The target was the ferric uptake regulation protein of Acinetobacter: MESNNLEEVVLNILKKAKMRATLPRIHVVQTLIEADKEITAYEIERKVAQKNSKNVYISTIYSSLRALEMAGVIQRFKIGDQQAYYSIKKQNGSIRLYCEECEKTYLLDNDNIEKDILDISKTRNISIKSFSVFIQIKCEECMEKKQN

The starting minibinder was: EETIRIRLRNGGRLTIIISDDGDVTIVLKIGRVTISISIMADTRIAIIFIEEDGKPIRIYEIELEN

Predicted starting complex, target first:
Amino acid sequence: MESNNLEEVVLNILKKAKMRATLPRIHVVQTLIEADKEITAYEIERKVAQKNSKNVYISTIYSSLRALEMAGVIQRFKIGDQQAYYSIKKQNGSIRLYCEECEKTYLLDNDNIEKDILDISKTRNISIKSFSVFIQIKCEECMEKKQN
Amino acid sequence: EETIRIRLRNGGRLTIIISDDGDVTIVLKIGRVTISISIMADTRIAIIFIEEDGKPIRIYEIELEN
């Protein structure tokens, strides 16, 4: 079936990360790849449950996310007391804006910030493997609502 | 994968799921409360999740001893 190609990609990701390829881990990574955005653990649980007739427990989703984060396969985003969001960790890095009020995320395409981050390796004897930057904002839509 | 289901004297249900990899999931449901525990053999971390009527109440992350 079509999902078999995605499963093979996921298994390779887990193998490169030196992780055991448990079914919950496979399902979580598949779900995050298909979402192609930051989603919550409950959204992950719901999507996994839609694909699987077996019971899926939220604690198993959380433990899988923790293992994947420790291995660098995914990244976790949380500001303050809000629920955490998860996504696949991008190798080159990402810079995203997050609006607390409307909960929208935006990809920031800013070559200067990315260049400054990558330039750290030029002034130090280090190699940058990846980075992730989340900037908390009040977006233009939310700013306009208040000014009207 | 091995699943053990037990009905408790108080009317609750206990489910224990043991994967071939040694991971353990324990789910206790008593009335409106569900306590689920996920233990991963390789990370030695346990997640305890407590729900009432399907709404989260508490999440604990516990690092197990070596």
């Amino acid at each position: 079936m079509e999902s078999n190609n995605l499963e093979e990609v996921v298994l390779n990701i887990l193998k490169k990360a030196k992780m055991r390829a448990t079914l919950p881990r496979i399902h979580v990574v598949q779900t995050l790849i298909e979402a192609d955005k930051e989603i919550t653990a409950y959204e992950i649980e719901r999507k996994v449950a839609q694909k699987n007739s077996k019971n899926v427990y939220i604690s198993t989703i959380y433990s899988s996310l923790r293992a994947l984060e420790m291995a660098g396969v995914i990244q976790r985003f949380k500001i303050g007391d809000q629920q955490a969001y998860y996504s696949i960790k991008k190798q080159n890095g990402s810079i995203r804006l997050y609006c607390e009020e409307c909960e929208k995320t935006y990809l920031l395409d800013n070559d200067n910030i990315e260049k400054d981050i990558l330039d750290i390796s030029k002034t130090r004897n280090i190699s940058i493997k990846s980075f992730s930057v989340f900037i908390q904002i009040k977006c233009e839509e939310c700013m306009e609502k208040k000014q009207n | 994968e091995e699943t053990i289901r037990i009905r408790l004297r108080n009317g609750g249900r206990l489910t224990i799921i043991i994967s071939d990899d040694g991971d353990v999931t324990i789910v206790l449901k008593i009335g409106r409360v569900t306590i689920s525990i996920s233990i991963m053999a390789d990370t030695r971390i346990a997640i305890i999740f407590i729900e009432e009527d399907g709404k989260p109440i508490r999440i604990y992350e516990i690092e197990l001893e070596n």

All structures and outcomes described here are computed predictions, and none was tested by experiment.

With M40Q/D42E/I45D, the binder was predicted to bind worse than the starting design, which remained the working design. Originally, binder M40 lay against target helix residues S63 and A67, loop residue D42 formed salt bridges with target R20 and R25, and I45 rested on target R66. The variant could not be placed reliably, so the loss could not be traced to one mutation.

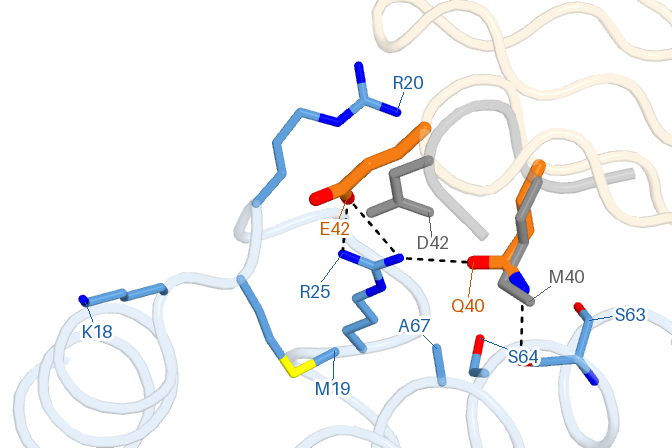
M40Q and D42E near target R20, R25, S63 and A67, with old side chains gray, new ones orange and target residues blue. In every panel, a dashed line is a polar contact in that particular model; some don't hold up in repeat predictions, and the text doesn't count them.

The D42S/I45V/P56A variant lost predicted affinity. It removed the loop charge that paired with target R20 and R25 and shortened the side chains that met target R66 and Y42. No dependable pose emerged, but lost attraction and looser packing were both plausible causes.

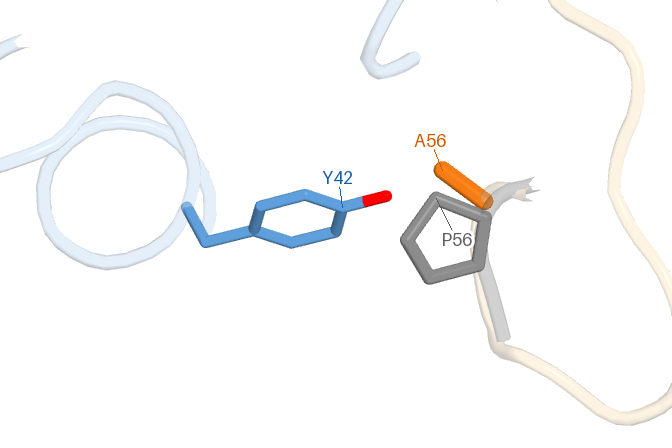
P56A beside target Y42, with the variant laid onto the working design's pose.

For modelled binding, S36Y/D42F was detrimental. Binder S36, on strand 4, had hydrogen-bonded to target S59, where tyrosine may have been too bulky, and phenylalanine could not replace the salt bridges of D42. Where the new rings sat remained uncertain.

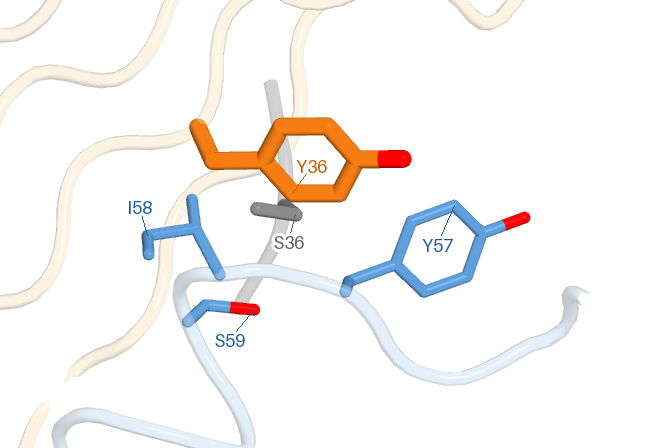
S36Y beside target Y57, I58 and S59.

By the model's reckoning, M40V/E61D was a weaker binder than the working design. Binder E61, on strand 6, had lain along target R66 and paired with its charge. Aspartate keeps the charge with less reach, and valine likewise shortened the side chain facing target S63 and A67. Without a trustworthy pose, neither could be singled out.

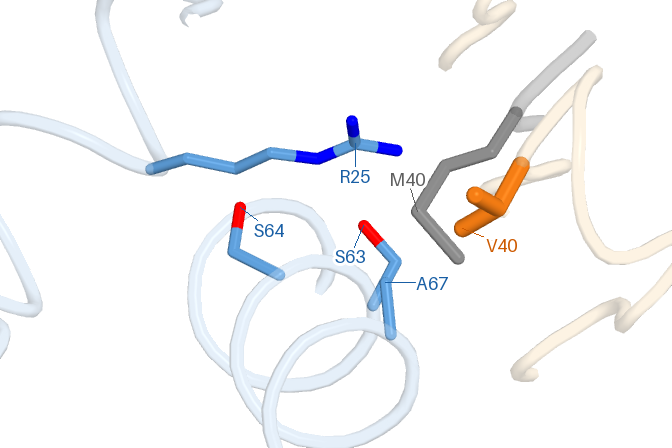
M40V near target R25, S63, S64 and A67.

Under M40D/D42K/E61R, the predicted interface became weaker, and its geometry was unresolved. D42K and E61R put positive charges where binder acids had paired with target R20, R25 and R66. Repulsion was a likely explanation, and the contribution of M40D could not be separated from it.

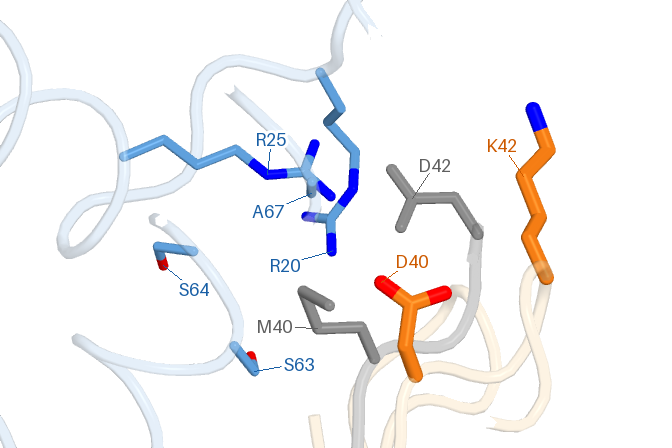
M40D and D42K near target R20, R25, S63 and A67.

Predicted affinity improved with V27Y/F49L, which became the working design. On strand 3, binder Y27 kept valine's contact with target Y57 while offering a broader, aromatic surface. On strand 5, F49 had touched target Y42, I58, S59 and Y62, whereas leucine reached only I58. Binder E51 meanwhile gained a hydrogen bond to target Y42. The new ring or that bond may have outweighed the reduced packing.

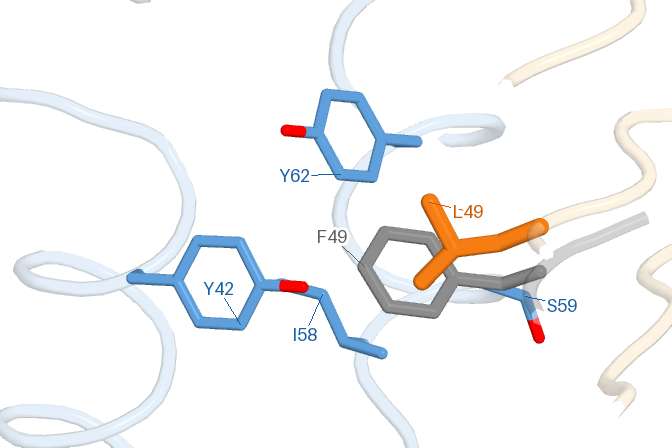
F49L among target Y42, I58, S59 and Y62.

When M40D/L49H/E63R was made, the binder was predicted to bind far better, and all three mutations were carried forward. Binder D40 exchanged methionine's packing on target S63 and A67 for a salt bridge with R25. Binder H49, a ring with polar nitrogens, fitted against target Y42, I58 and Y62 and hydrogen-bonded to Y42, while E51 lost its bond there. These gains probably outweighed the placement of binder R63 near the like charge of target R66, where E63 had made no lasting contact.

Elsewhere, binder D21 gained a backbone hydrogen bond to target R20 and contact with T22, binder D23 lost its salt bridge to R20, and binder S38 moved its hydrogen bond from target S63 to S59.

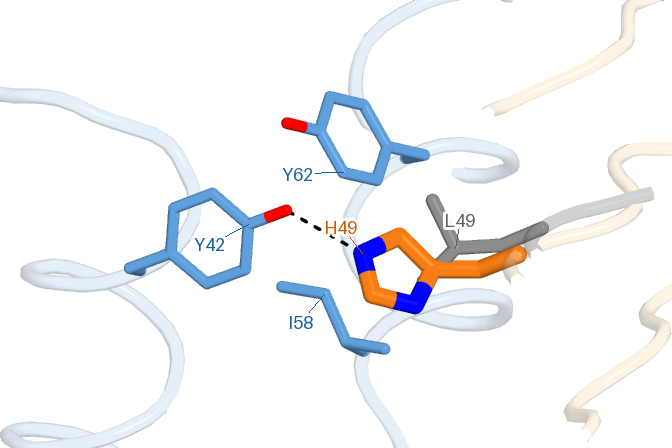
L49H among target Y42, I58 and Y62.

The E1D/D40K variant lost a great deal of predicted affinity and had no reliable pose. Binder E1 had only grazed target K54, so the likelier cause was the charge reversal at position 40, which replaced a partner of target R25 with a group expected to repel it.

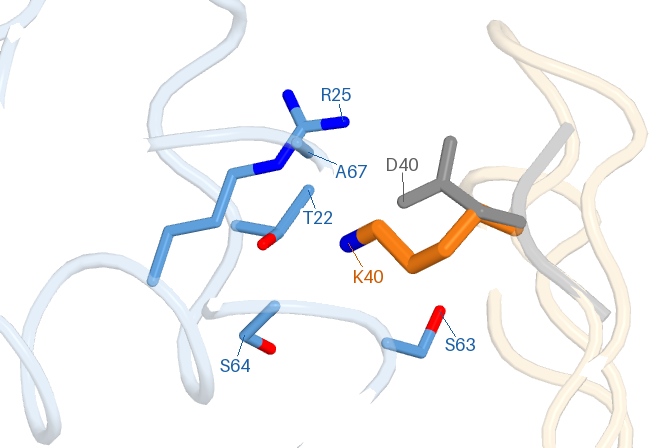
D40K near target T22, R25 and S63, with the variant laid onto the working design's pose.

For computed binding, I17Q/Y27L was detrimental. Binder I17 and Y27, on strands 2 and 3, had both pressed against target Y57. Leucine kept contact, but glutamine scarcely reached the ring, suggesting that this target loop residue was better served by broad hydrophobic cover.

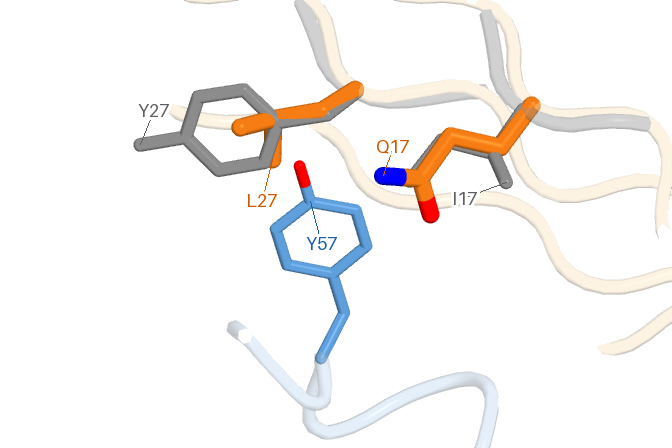
Y27L and I17Q beside target Y57.

The model judged R5L/P56V/E61V a much weaker binder than the working design and could not settle its placement. Binder R5 had no persistent target contact, while P56 had met target Y42 and E61 had paired with target R66. Losing that salt bridge was a plausible cause, though the other mutations may have contributed.

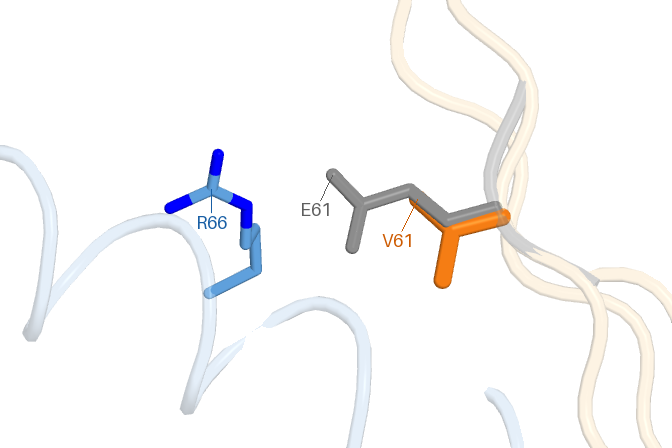
E61V beside target R66, with the variant laid onto the working design's pose.

Under I37V/T43A/E61Q, the modelled interface became much weaker. Binder I37 had only brushed target S59, but loop residue T43 had nestled against target A67 and M70. Alanine offers less surface there, and glutamine matches glutamate's length without its charge for target R66. Either could have mattered, and no clear pose distinguished them.

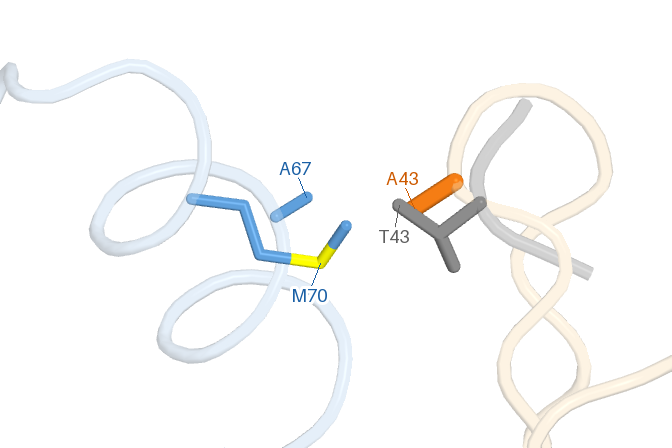
T43A beside target A67 and M70.

Predicted affinity was severely compromised by D40R/D42K/P56D. The binder acids facing target R20 and R25 became bases, and the proline against target Y42 became an acid. The complex was poorly defined, but repulsion from the arginines would agree with the earlier charge reversals.

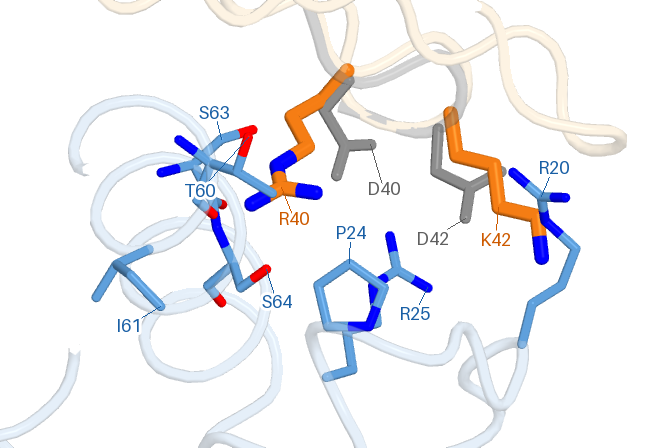
D40R and D42K near target R20, R25 and S63, with the variant laid onto the working design's pose.

With I57L/I59L/E65P, the binder was expected to bind better, and this became the working design. On strand 6, binder L59 lay against target Y62 as isoleucine had, while positions 57 and 65 made no sustained target contact before or after. The contacts did not explain the gain.

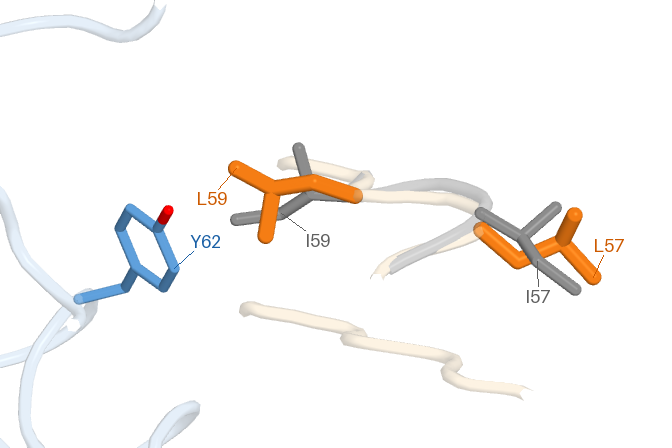
I59L and I57L with target Y62.

The T15I/D40G/I47Y variant lost predicted affinity heavily. Binder position 15 still only skimmed target Y57, but glycine abolished the salt bridge to target R25. On strand 5, Y47 kept contact with target Y62 and S63 while trading S59 for R66. Binder I17 also left target Y57, and D21 lost its backbone hydrogen bond to target R20. New contacts, including a salt bridge from binder E1 to target K54, apparently did not compensate. Both the missing acid and the larger ring may have shifted the fit.

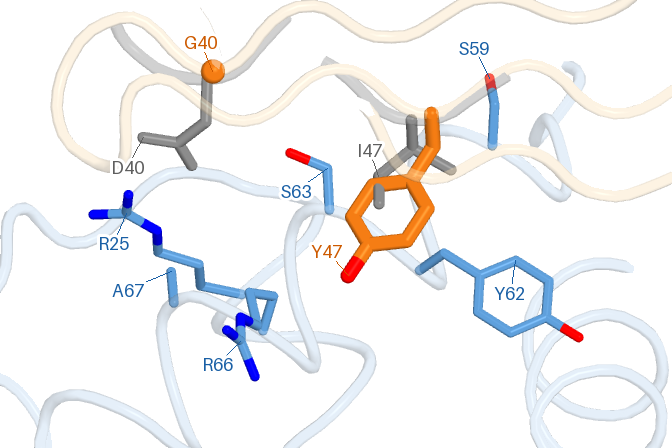
I47Y and D40G near target R25, S59, Y62, S63 and R66.

For predicted binding, I39V/I47L was detrimental. Binder position 39 stayed marginally in touch with target S63, while L47 kept target Y62 and S63 but lost S59. Backbone-mediated hydrogen bonds from binder S36 and I37 to that serine also disappeared. Isoleucine's branching at position 47 may have helped seat the neighbouring strand, although it was not changed alone.

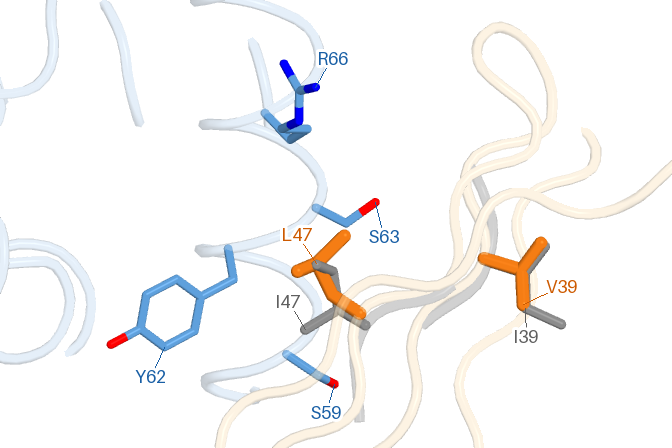
I47L and I39V near target S59, Y62, S63 and R66.

By the model's estimate, D42P/L59M/E61S bound far more weakly than the working design, with no credible pose. Methionine preserved the hydrophobic character facing target Y62, so suspicion fell mainly on removing the acids that paired with target R20, R25 and R66. Proline may also have distorted the binder loop.

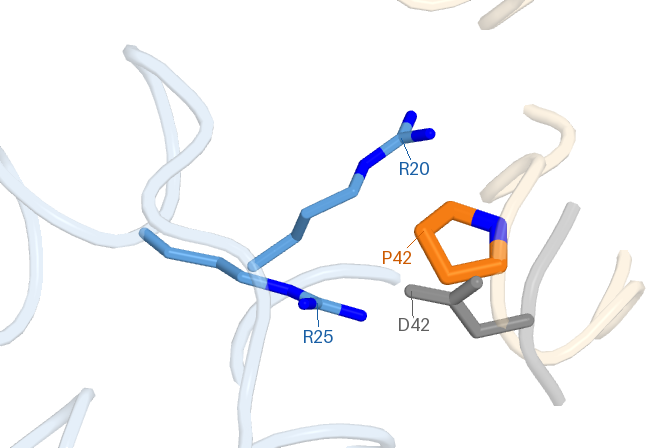
D42P beside target R20 and R25.

Under D21N/L59A/R63F, the computed interface became far weaker. Binder N21 still touched target R20 but lacked aspartate's salt bridge and backbone hydrogen bond, and A59 no longer reached target Y62. Binder H49 ceded its contacts with target Y42 to E51. Binder F63 removed a like charge near target R66 and hardly touched it, but any relief was evidently too small to offset the losses.

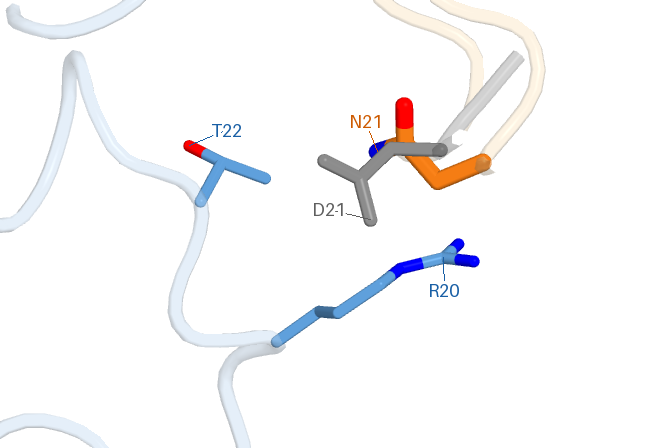
D21N beside target R20 and T22.

Expected affinity was greatly compromised by I17H/A41K/E61K, which could not be positioned with confidence. Histidine made the binder's contact site for target Y57 more polar, K41 added positive charge near target R20, and K61 reversed the charge facing target R66. Each was a plausible liability.

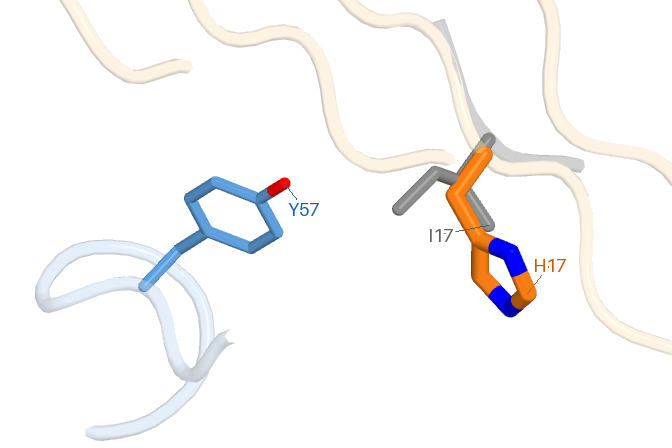
I17H beside target Y57, with the variant laid onto the working design's pose.

When S38G/P56S was made, the binder was predicted to bind far worse. Binder S38 had hydrogen-bonded to target S59 and T60, whereas glycine, lacking a hydroxyl, made only a backbone bond to S59. Binder S56 made little contact with target Y42, and H49 stopped packing against that ring, although E51 gained a hydrogen bond to it. Binder I47 also lost target S59. Small substitutions thus appeared to loosen neighbouring contacts as well as their own.

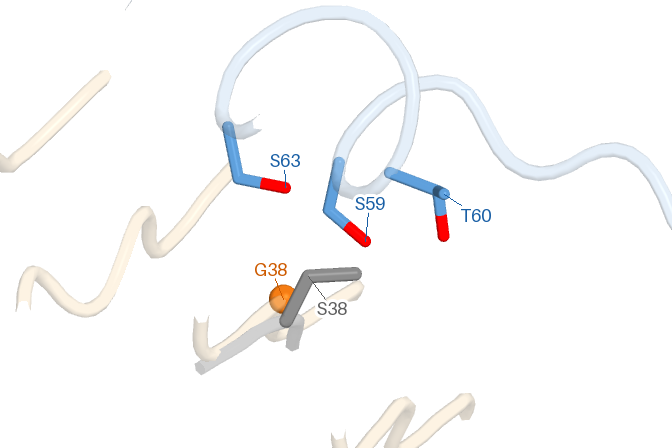
S38G beside target S59, T60 and S63.

The best design carried V27Y/M40D/F49H/I57L/I59L/E63R/E65P and was predicted, with a confidently modelled interface, to bind far better than the start: EETIRIRLRNGGRLTIIISDDGDVTIYLKIGRVTISISIDADTRIAIIHIEEDGKPLRLYEIRLPN

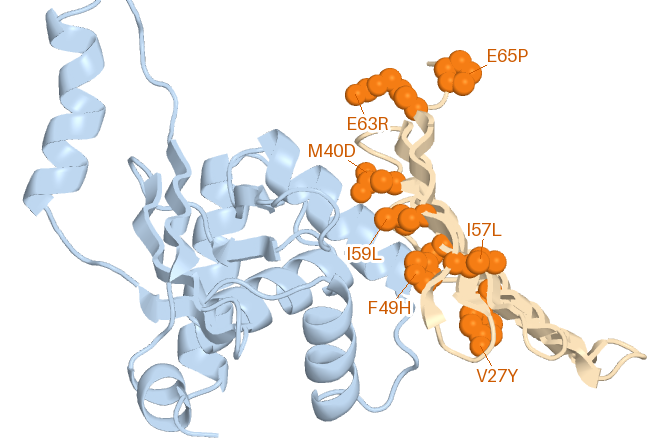
The whole final complex, with the target pale blue, the binder pale orange and side chains that differ from the start as orange spheres.

The predictions favored a binder sheet that met the target's arginines with acids: D21 for target R20, D40 for R25, D42 for both, and E61 for R66. They favored hydrophobic cover for the target's tyrosines, with binder I17 and Y27 against Y57, I47 and L59 against Y62, and P56 against Y42. At binder position 49, histidine combined packing with a hydrogen bond to target Y42. Small hydroxyl-bearing residues, binder T25, S36 and S38, suited target S59 and T60, while binder T43 and I45 covered the helix around target R66, A67 and M70.

The predictions disfavored variants that neutralized or reversed those acids, made binder position 17 polar, put bulky rings at 36 or 47, or trimmed side chains at 38, 43, 56 or 59. Binder R63 was tolerated beside target R66 but was never shown to help. Because every variant combined mutations, these preferences were better supported as a pattern than at any single position.